The target is a STAS domain-containing protein from Cellvibrio: MKITRKKTKDTTTLSFEGDLTIYHVTESKEELFADHERLTDKIAFDLHNVSEIDTAGVQLLLFAKVFFAKLDKTVFIVKSNEMVDAVLTKLDLTSHFSLES

The starting binder is a nanobody, numbered sequentially rather than by an antibody scheme: QVQLVESGGGSAQPGGSLRLSCAVSGSLFGLFSIGWFRQAPGKQRELVARIFKIVDYPNYADSVKGRFTISRDNGWNTVYLQSNSLKPEDSAVYYCNVEKFYALEVREENYWGQGTQVTVSS

A model of the two together, with the target as the first chain:
Amino acid sequence: MKITRKKTKDTTTLSFEGDLTIYHVTESKEELFADHERLTDKIAFDLHNVSEIDTAGVQLLLFAKVFFAKLDKTVFIVKSNEMVDAVLTKLDLTSHFSLES
Amino acid sequence: QVQLVESGGGSAQPGGSLRLSCAVSGSLFGLFSIGWFRQAPGKQRELVARIFKIVDYPNYADSVKGRFTISRDNGWNTVYLQSNSLKPEDSAVYYCNVEKFYALEVREENYWGQGTQVTVSS
């Protein structure tokens, strides 16, 4: 898993590339939360290039949303793909990741 | 179940220091944060400092940054709040808190201690 950051005016976009699974959660966690105090108040998740996601990957994304909300930051999914959407639908979590522009 | 017992509260003069301790018992695993909240009379309970297990750095309220330091032992059995340069505005009941995150259920469960009084003389 590789996470790249692109900062615009008031939003930081985190682009996830690769597998977001139990085998990569530790590495993804470290990249996701590195220097989190420097992130903008809006944090966009770009999941378009996620190749595989399992329950552990979904848990990391949900925890990140809660964690950043505790720091007065808003997390939203800006892009997804059919595989990620299918997993979120299967887990009945689509409403918790409502897309915002 | 998680149980939290605070100690180290008391009286201090302005500019003084107090060290608060929170003994944590019970099972702590998974996703959680642990830290300190405080409540002054007539005010809402507010965050002082907390550590999320998943990140390296503690989170502090702006009002205590540079004066208070949160720390923990390696086993997460004890959490400390070193409270320096105390001000009358820091007078409050200080509560230890554990917040467990149940990510797939999209909910949190909070555990609170009974509180310890900190009083800073004016």

Every structure and outcome here is a model's prediction, and none comes from an experiment.

Is predicted binding gained or reduced with the binder mutations leucine 31 to asparagine, phenylalanine 52 to leucine and valine 106 to isoleucine?

Prediction: Reduced. In the starting design, Leu31 rests on the target's Phe63, Phe52 on its Phe67 and Lys70, and Val106 on its His96. The mutant cannot be placed reliably, and the three effects cannot be separated. The starting design remains the parent, the best design so far.

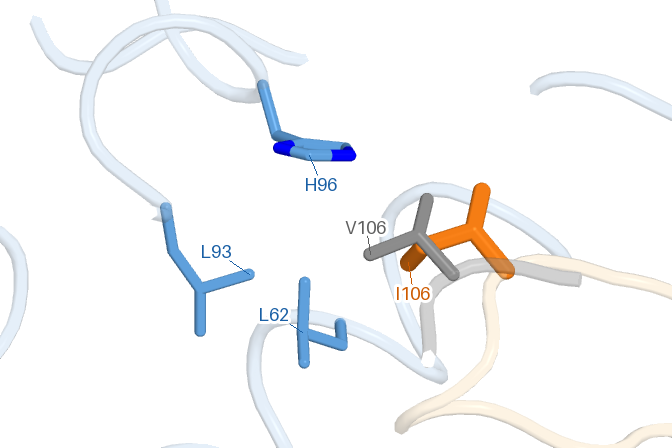
Valine 106 to isoleucine, with the old side chain gray, the new one orange, and target Leu62, Leu93 and His96 blue. Here and below, any dashes link polar atoms that lie close in one sampled model; only those that persist from model to model count as bonds in the text.

Is modelled binding worse or better with asparagine 110 to aspartate?

Prediction: Better. Neither side chain at this CDR3 position steadily touches the target, so direct contacts don't explain the gain. Over in CDR1, Leu31 leaves target Phe63, while Phe32 settles against target Phe63, Val66 and Phe67. This mutant becomes the parent.

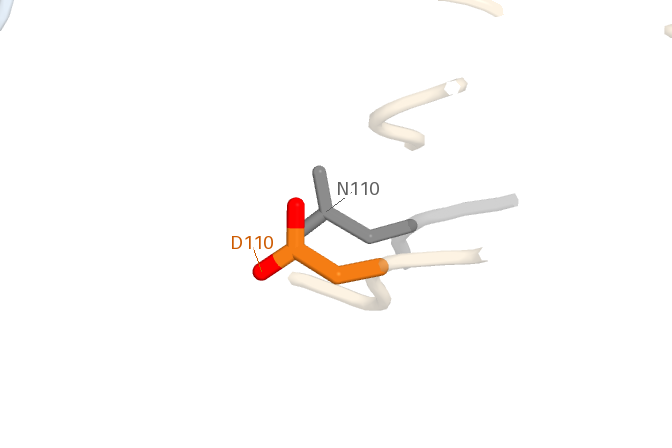
Asparagine 110 to aspartate, with no target residue close enough to draw.

Is expected binding better after phenylalanine 101 to leucine and valine 106 to leucine, or not?

Prediction: Not better; about the same. In CDR3, Leu101 keeps target Phe63 and Val66 but gives up Leu62, while the longer Leu106 reaches target Leu62 and Leu93 as well as His96. The hydrophobic packing is rearranged without clear benefit, and the parent stays.

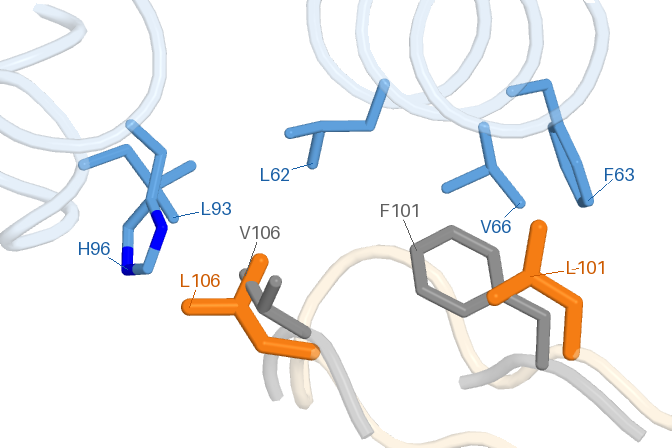
Phenylalanine 101 and valine 106 to leucine, with target Leu62, Phe63, Val66, Leu93 and His96.

Is the mutant with only phenylalanine 101 to leucine predicted to bind worse than the parent?

Prediction: No, it is equivalent. Leucine again loses target Leu62 and holds Phe63 and Val66, suggesting that this patch doesn't require an aromatic partner. The parent is unchanged.

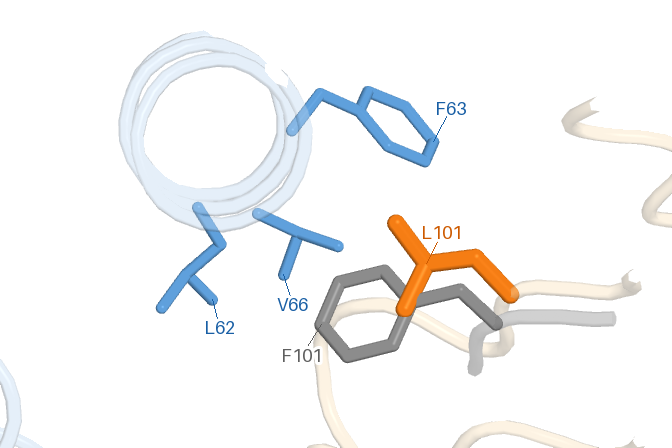
Phenylalanine 101 to leucine, beside target Leu62, Phe63 and Val66.

Is computed binding gained or reduced with valine 106 to leucine alone?

Prediction: Neither; it's essentially unchanged. The extra carbon adds target Leu62 and Leu93 to the existing His96 contact, but touching more of the target isn't enough to displace the parent.

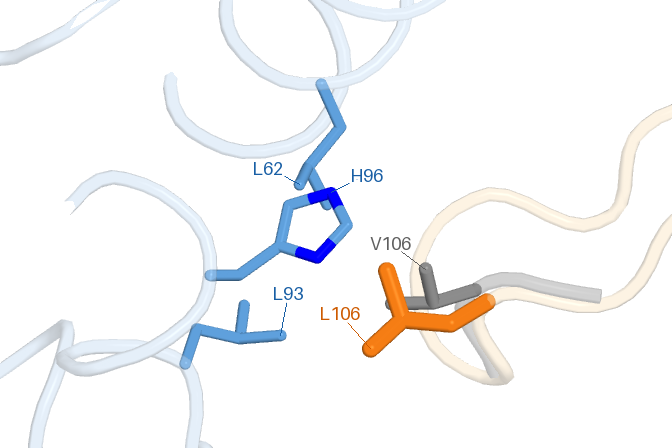
Valine 106 to leucine, beside target Leu62, Leu93 and His96.

Is predicted binding worse or better with phenylalanine 32 to alanine, phenylalanine 52 to tryptophan and isoleucine 54 to threonine?

Prediction: Much worse. The parent's three side chains cover a hydrophobic patch including target Phe33, Phe63 and Phe67, and the mutant has no dependable docked position. Removing one ring, enlarging another and adding a polar group could each spoil that fit.

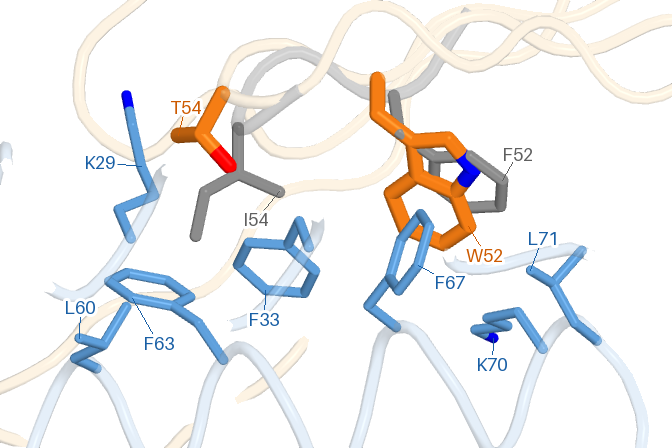
Phenylalanine 52 to tryptophan and isoleucine 54 to threonine, laid onto the parent's pose near target Phe33, Phe63, Phe67 and Lys70.

Is modelled binding better after valine 55 to asparagine and phenylalanine 101 to leucine, or not?

Prediction: Better, yes. Asn55 in CDR2 lies against target Phe33 and Phe67, as valine did, and Leu101 keeps target Phe63 and Val66. Binder Tyr57 now meets target Phe67, and binder Phe32 reaches target Lys70. Since Leu101 alone was neutral, Asn55 probably supplies the gain, by itself or in combination. Both mutations carry forward.

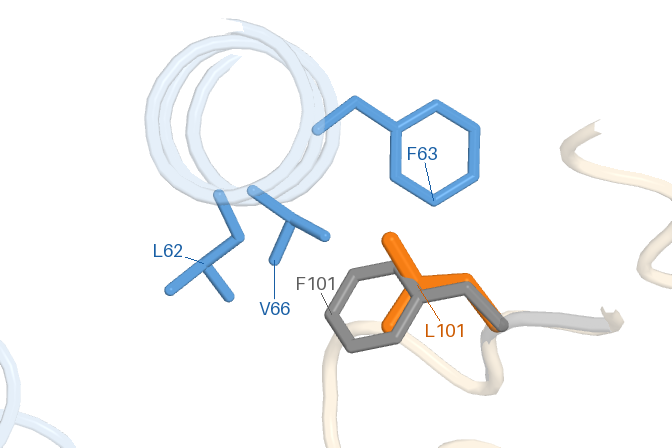
Phenylalanine 101 to leucine, with target Leu62, Phe63 and Val66.

Is the mutant with leucine 28 to threonine, glycine 30 to asparagine and valine 106 to leucine expected to bind worse than the parent?

Prediction: No, it is better. Leu106 adds target Leu93 alongside His96, while the two CDR1 positions make no lasting contact before or after. Leu106 was neutral in an earlier parent, so the source of the gain is unclear. All three join the parent.

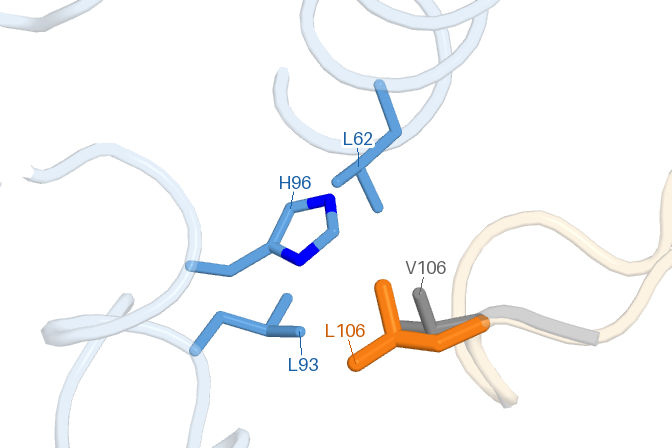
Valine 106 to leucine, with target Leu62, Leu93 and His96.

Is predicted binding gained or reduced with phenylalanine 52 to methionine?

Prediction: Greatly reduced. Methionine keeps target Phe67 but trades Lys70 for Leu71, and binder Arg50 loses its hydrogen bond to the target's Lys70 backbone. New contacts from binder Ile54 and Asn55 don't compensate. A flexible chain may support this part of CDR2 less well than a flat ring.

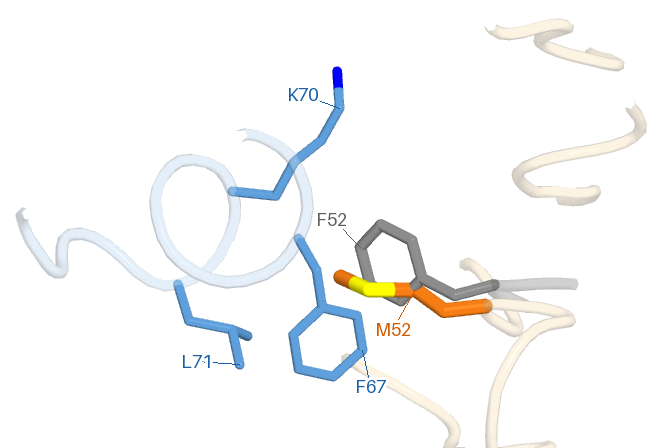
Phenylalanine 52 to methionine, beside target Phe67, Lys70 and Leu71.

Is computed binding worse or better with phenylalanine 52 to leucine?

Prediction: Far worse. Replacing the ring that lies against target Phe67 and Lys70 is enough to leave no convincing complex. Leucine and methionine are both hydrophobic, so the position seems to depend on phenylalanine's shape or aromatic character.

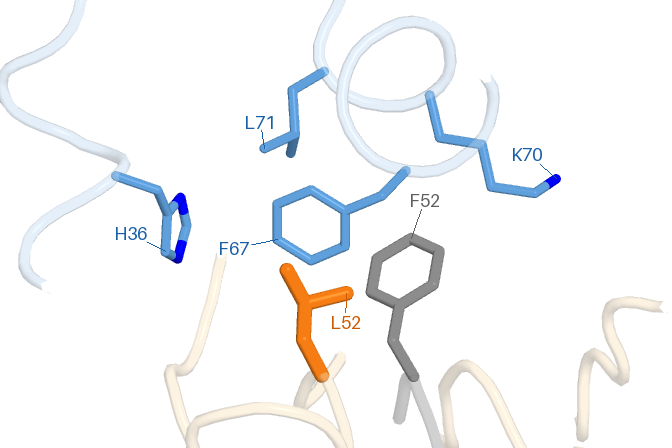
Phenylalanine 52 to leucine, with target His36, Phe67, Lys70 and Leu71.

Is expected binding better after serine 33 to alanine, isoleucine 34 to leucine and lysine 100 to leucine, or not?

Prediction: Not better; about level. These CDR1 and CDR3 positions have no persistent contact with the target in either design, which may be why they tolerate change. The mutations aren't kept.

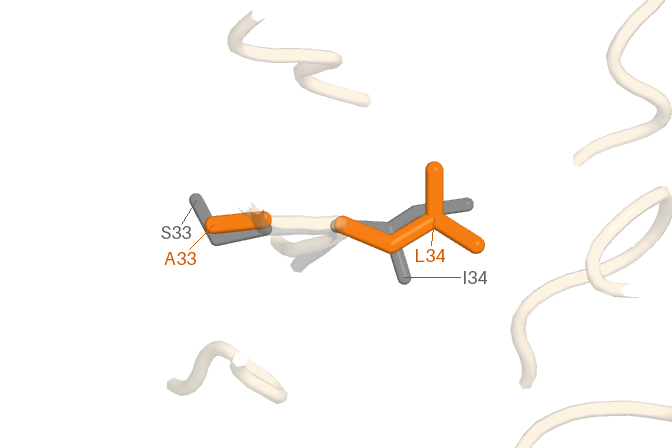
Serine 33 to alanine and isoleucine 34 to leucine, with no target residue near enough to show.

Is the mutant with phenylalanine 52 to leucine and glutamate 99 to tyrosine predicted to bind worse than the parent?

Prediction: Yes, far worse. It gives up both the Phe52 ring and Glu99's salt bridge to target Lys70, and its placement is uncertain. Leu52 is very damaging alone, so this says little about Tyr99.

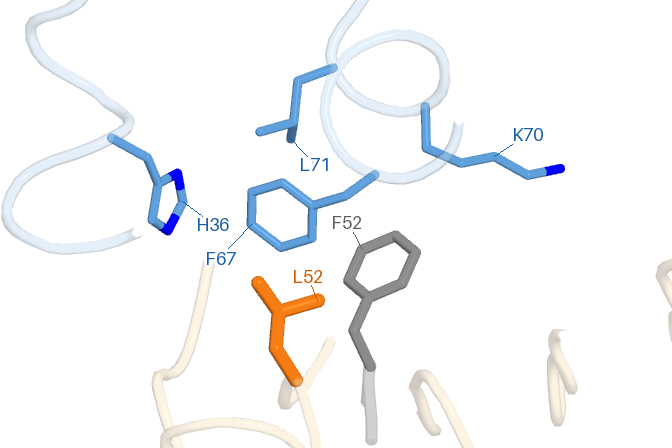
Phenylalanine 52 to leucine, near target His36, Phe67, Lys70 and Leu71.

Is modelled binding gained or reduced with isoleucine 54 to tyrosine?

Prediction: Sharply reduced. Ile54 in CDR2 nestles among target Lys29, Phe33 and Phe63, and with tyrosine no reliable complex emerges. The long, hydroxyl-tipped ring may simply not fit there.

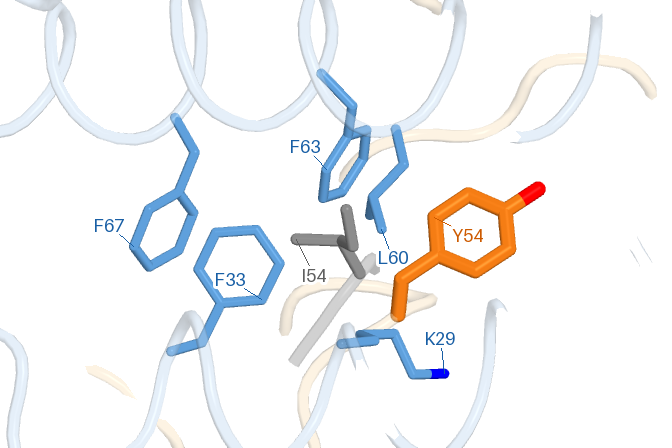
Isoleucine 54 to tyrosine, among target Lys29, Phe33, Leu60, Phe63 and Phe67.

Is predicted binding worse or better with arginine 50 to glycine, leucine 104 to isoleucine and leucine 106 to serine?

Prediction: Much worse. In the parent, Arg50 hydrogen-bonds to the target's Lys70 backbone, Leu104 touches its Val58 and Gln59, and Leu106 its Leu93 and His96. The mutant has no trustworthy pose. Trimming contacts from two loops is a plausible cause, though no single mutation can be blamed.

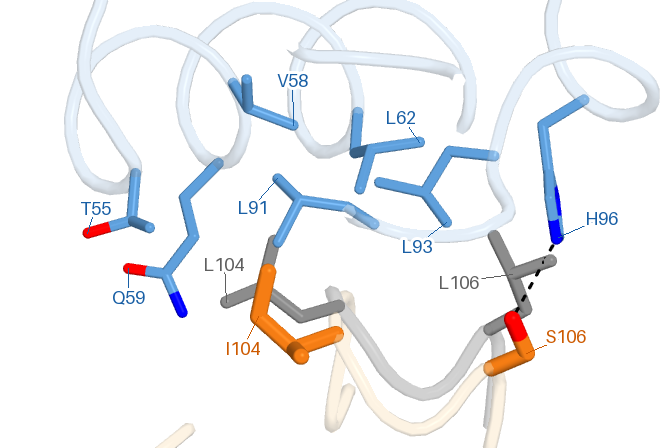
Leucine 106 to serine and leucine 104 to isoleucine, near target Val58, Gln59, Leu93 and His96.

Is computed binding better after asparagine 55 to methionine, or not?

Prediction: No, it's worse. Methionine holds target Phe33 but loses Phe67. Valine and asparagine both touch the pair, so a compact side chain seems to suit this spot better than a long one.

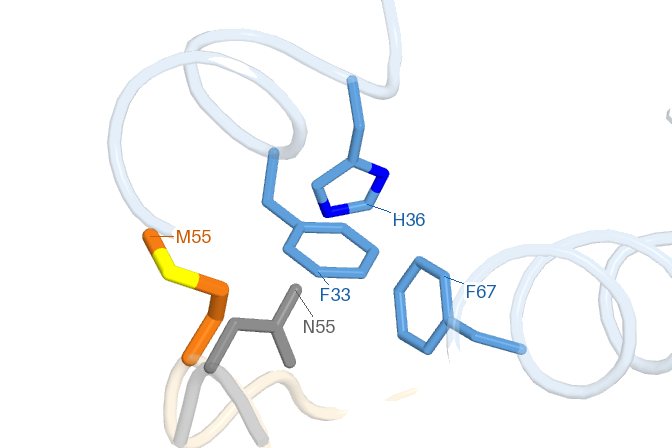
Asparagine 55 to methionine, beside target Phe33, His36 and Phe67.

Is the mutant with phenylalanine 52 to leucine and tyrosine 57 to asparagine expected to bind worse than the parent?

Prediction: Yes, by a wide margin. The parent's Tyr57 spans target His36, Glu37, Phe67 and Leu71 and hydrogen-bonds to Glu37. Asparagine is unlikely to cover as much, but Leu52 alone could account for the result, including the lack of a clear pose.

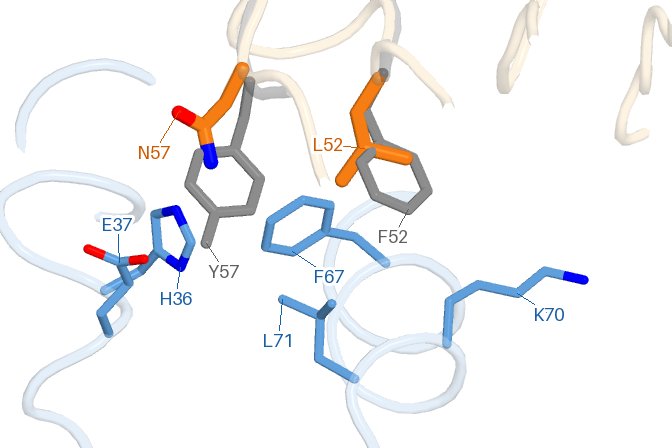
Tyrosine 57 to asparagine and phenylalanine 52 to leucine, laid onto the parent's pose with target His36, Glu37, Phe67, Lys70 and Leu71.

Is predicted binding gained or reduced with isoleucine 54 to leucine, leucine 104 to aspartate and glutamate 108 to aspartate?

Prediction: Heavily reduced. The mutant cannot be docked with confidence. Leu54 changes the branching against target Phe33 and Phe63, Asp104 puts a charge where leucine met target Val58, and Asp108 shortens a salt-bridge partner of target Lys70. Any of these might contribute.

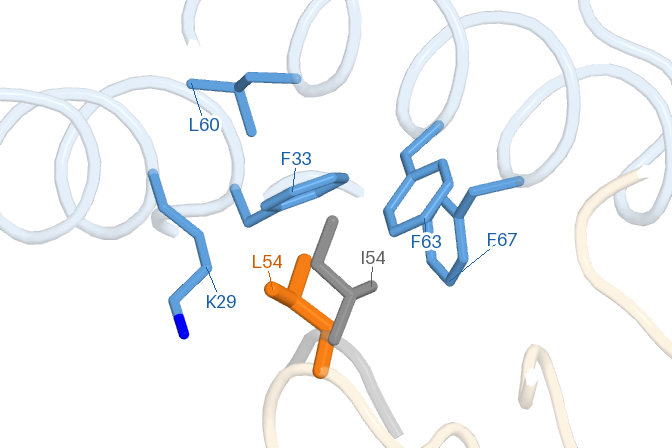
Isoleucine 54 to leucine, laid onto the parent's pose near target Lys29, Phe33 and Phe63.

Is modelled binding worse or better with arginine 50 to glutamine and isoleucine 54 to valine?

Prediction: Far worse. Gln50 loses arginine's packing and backbone hydrogen bond at target Lys70, while Val54 keeps target Lys29 and Phe33 but misses Phe63. Both replacements may be too short, though their shares of the loss are unknown.

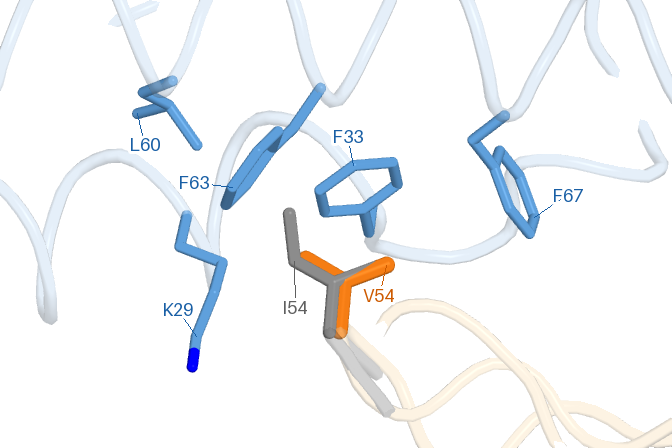
Isoleucine 54 to valine, among target Lys29, Phe33, Leu60, Phe63 and Phe67.

The best design overall is the standing parent, which carries Thr28, Asn30, Asn55, Leu101, Leu106 and Asp110. It has a confidently modelled interface and is predicted to bind far better than the start: QVQLVESGGGSAQPGGSLRLSCAVSGSTFNLFSIGWFRQAPGKQRELVARIFKINDYPNYADSVKGRFTISRDNGWNTVYLQSNSLKPEDSAVYYCNVEKLYALELREEDYWGQGTQVTVSS

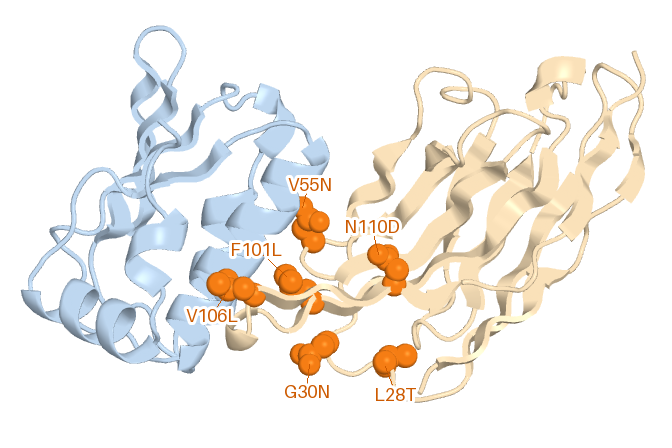
The whole final complex, with the target pale blue, the binder pale orange and side chains that differ from the start as orange spheres.

So what does this target want? The predictions favor a binder that closely covers the helical face bearing target Phe33, Phe63, Val66 and Phe67. The clearest preference is for phenylalanine at binder position 52, where leucine and methionine are both very costly. Isoleucine is favored at 54, although only tyrosine was tried there alone, and compact asparagine at 55. Binder Phe32 and Tyr57 extend the aromatic cover, while position 101 accepts leucine or phenylalanine.

Around target Lys70, the favored design keeps salt bridges from binder Glu99 and Glu108 and a hydrogen bond from binder Arg50 to the lysine's backbone. Further along, binder Leu104 and Leu106 supply nonpolar packing near target Val58 and Leu93. These contacts were disrupted only in combined mutants, so their individual worth is uncertain. Aspartate is also favored at binder position 110, despite making no steady contact.

The predictions argue against replacing the ring at 52, reshaping 54 or lengthening 55 and, more tentatively, against shortening the partners of target Lys70 or making binder positions 104 and 106 polar.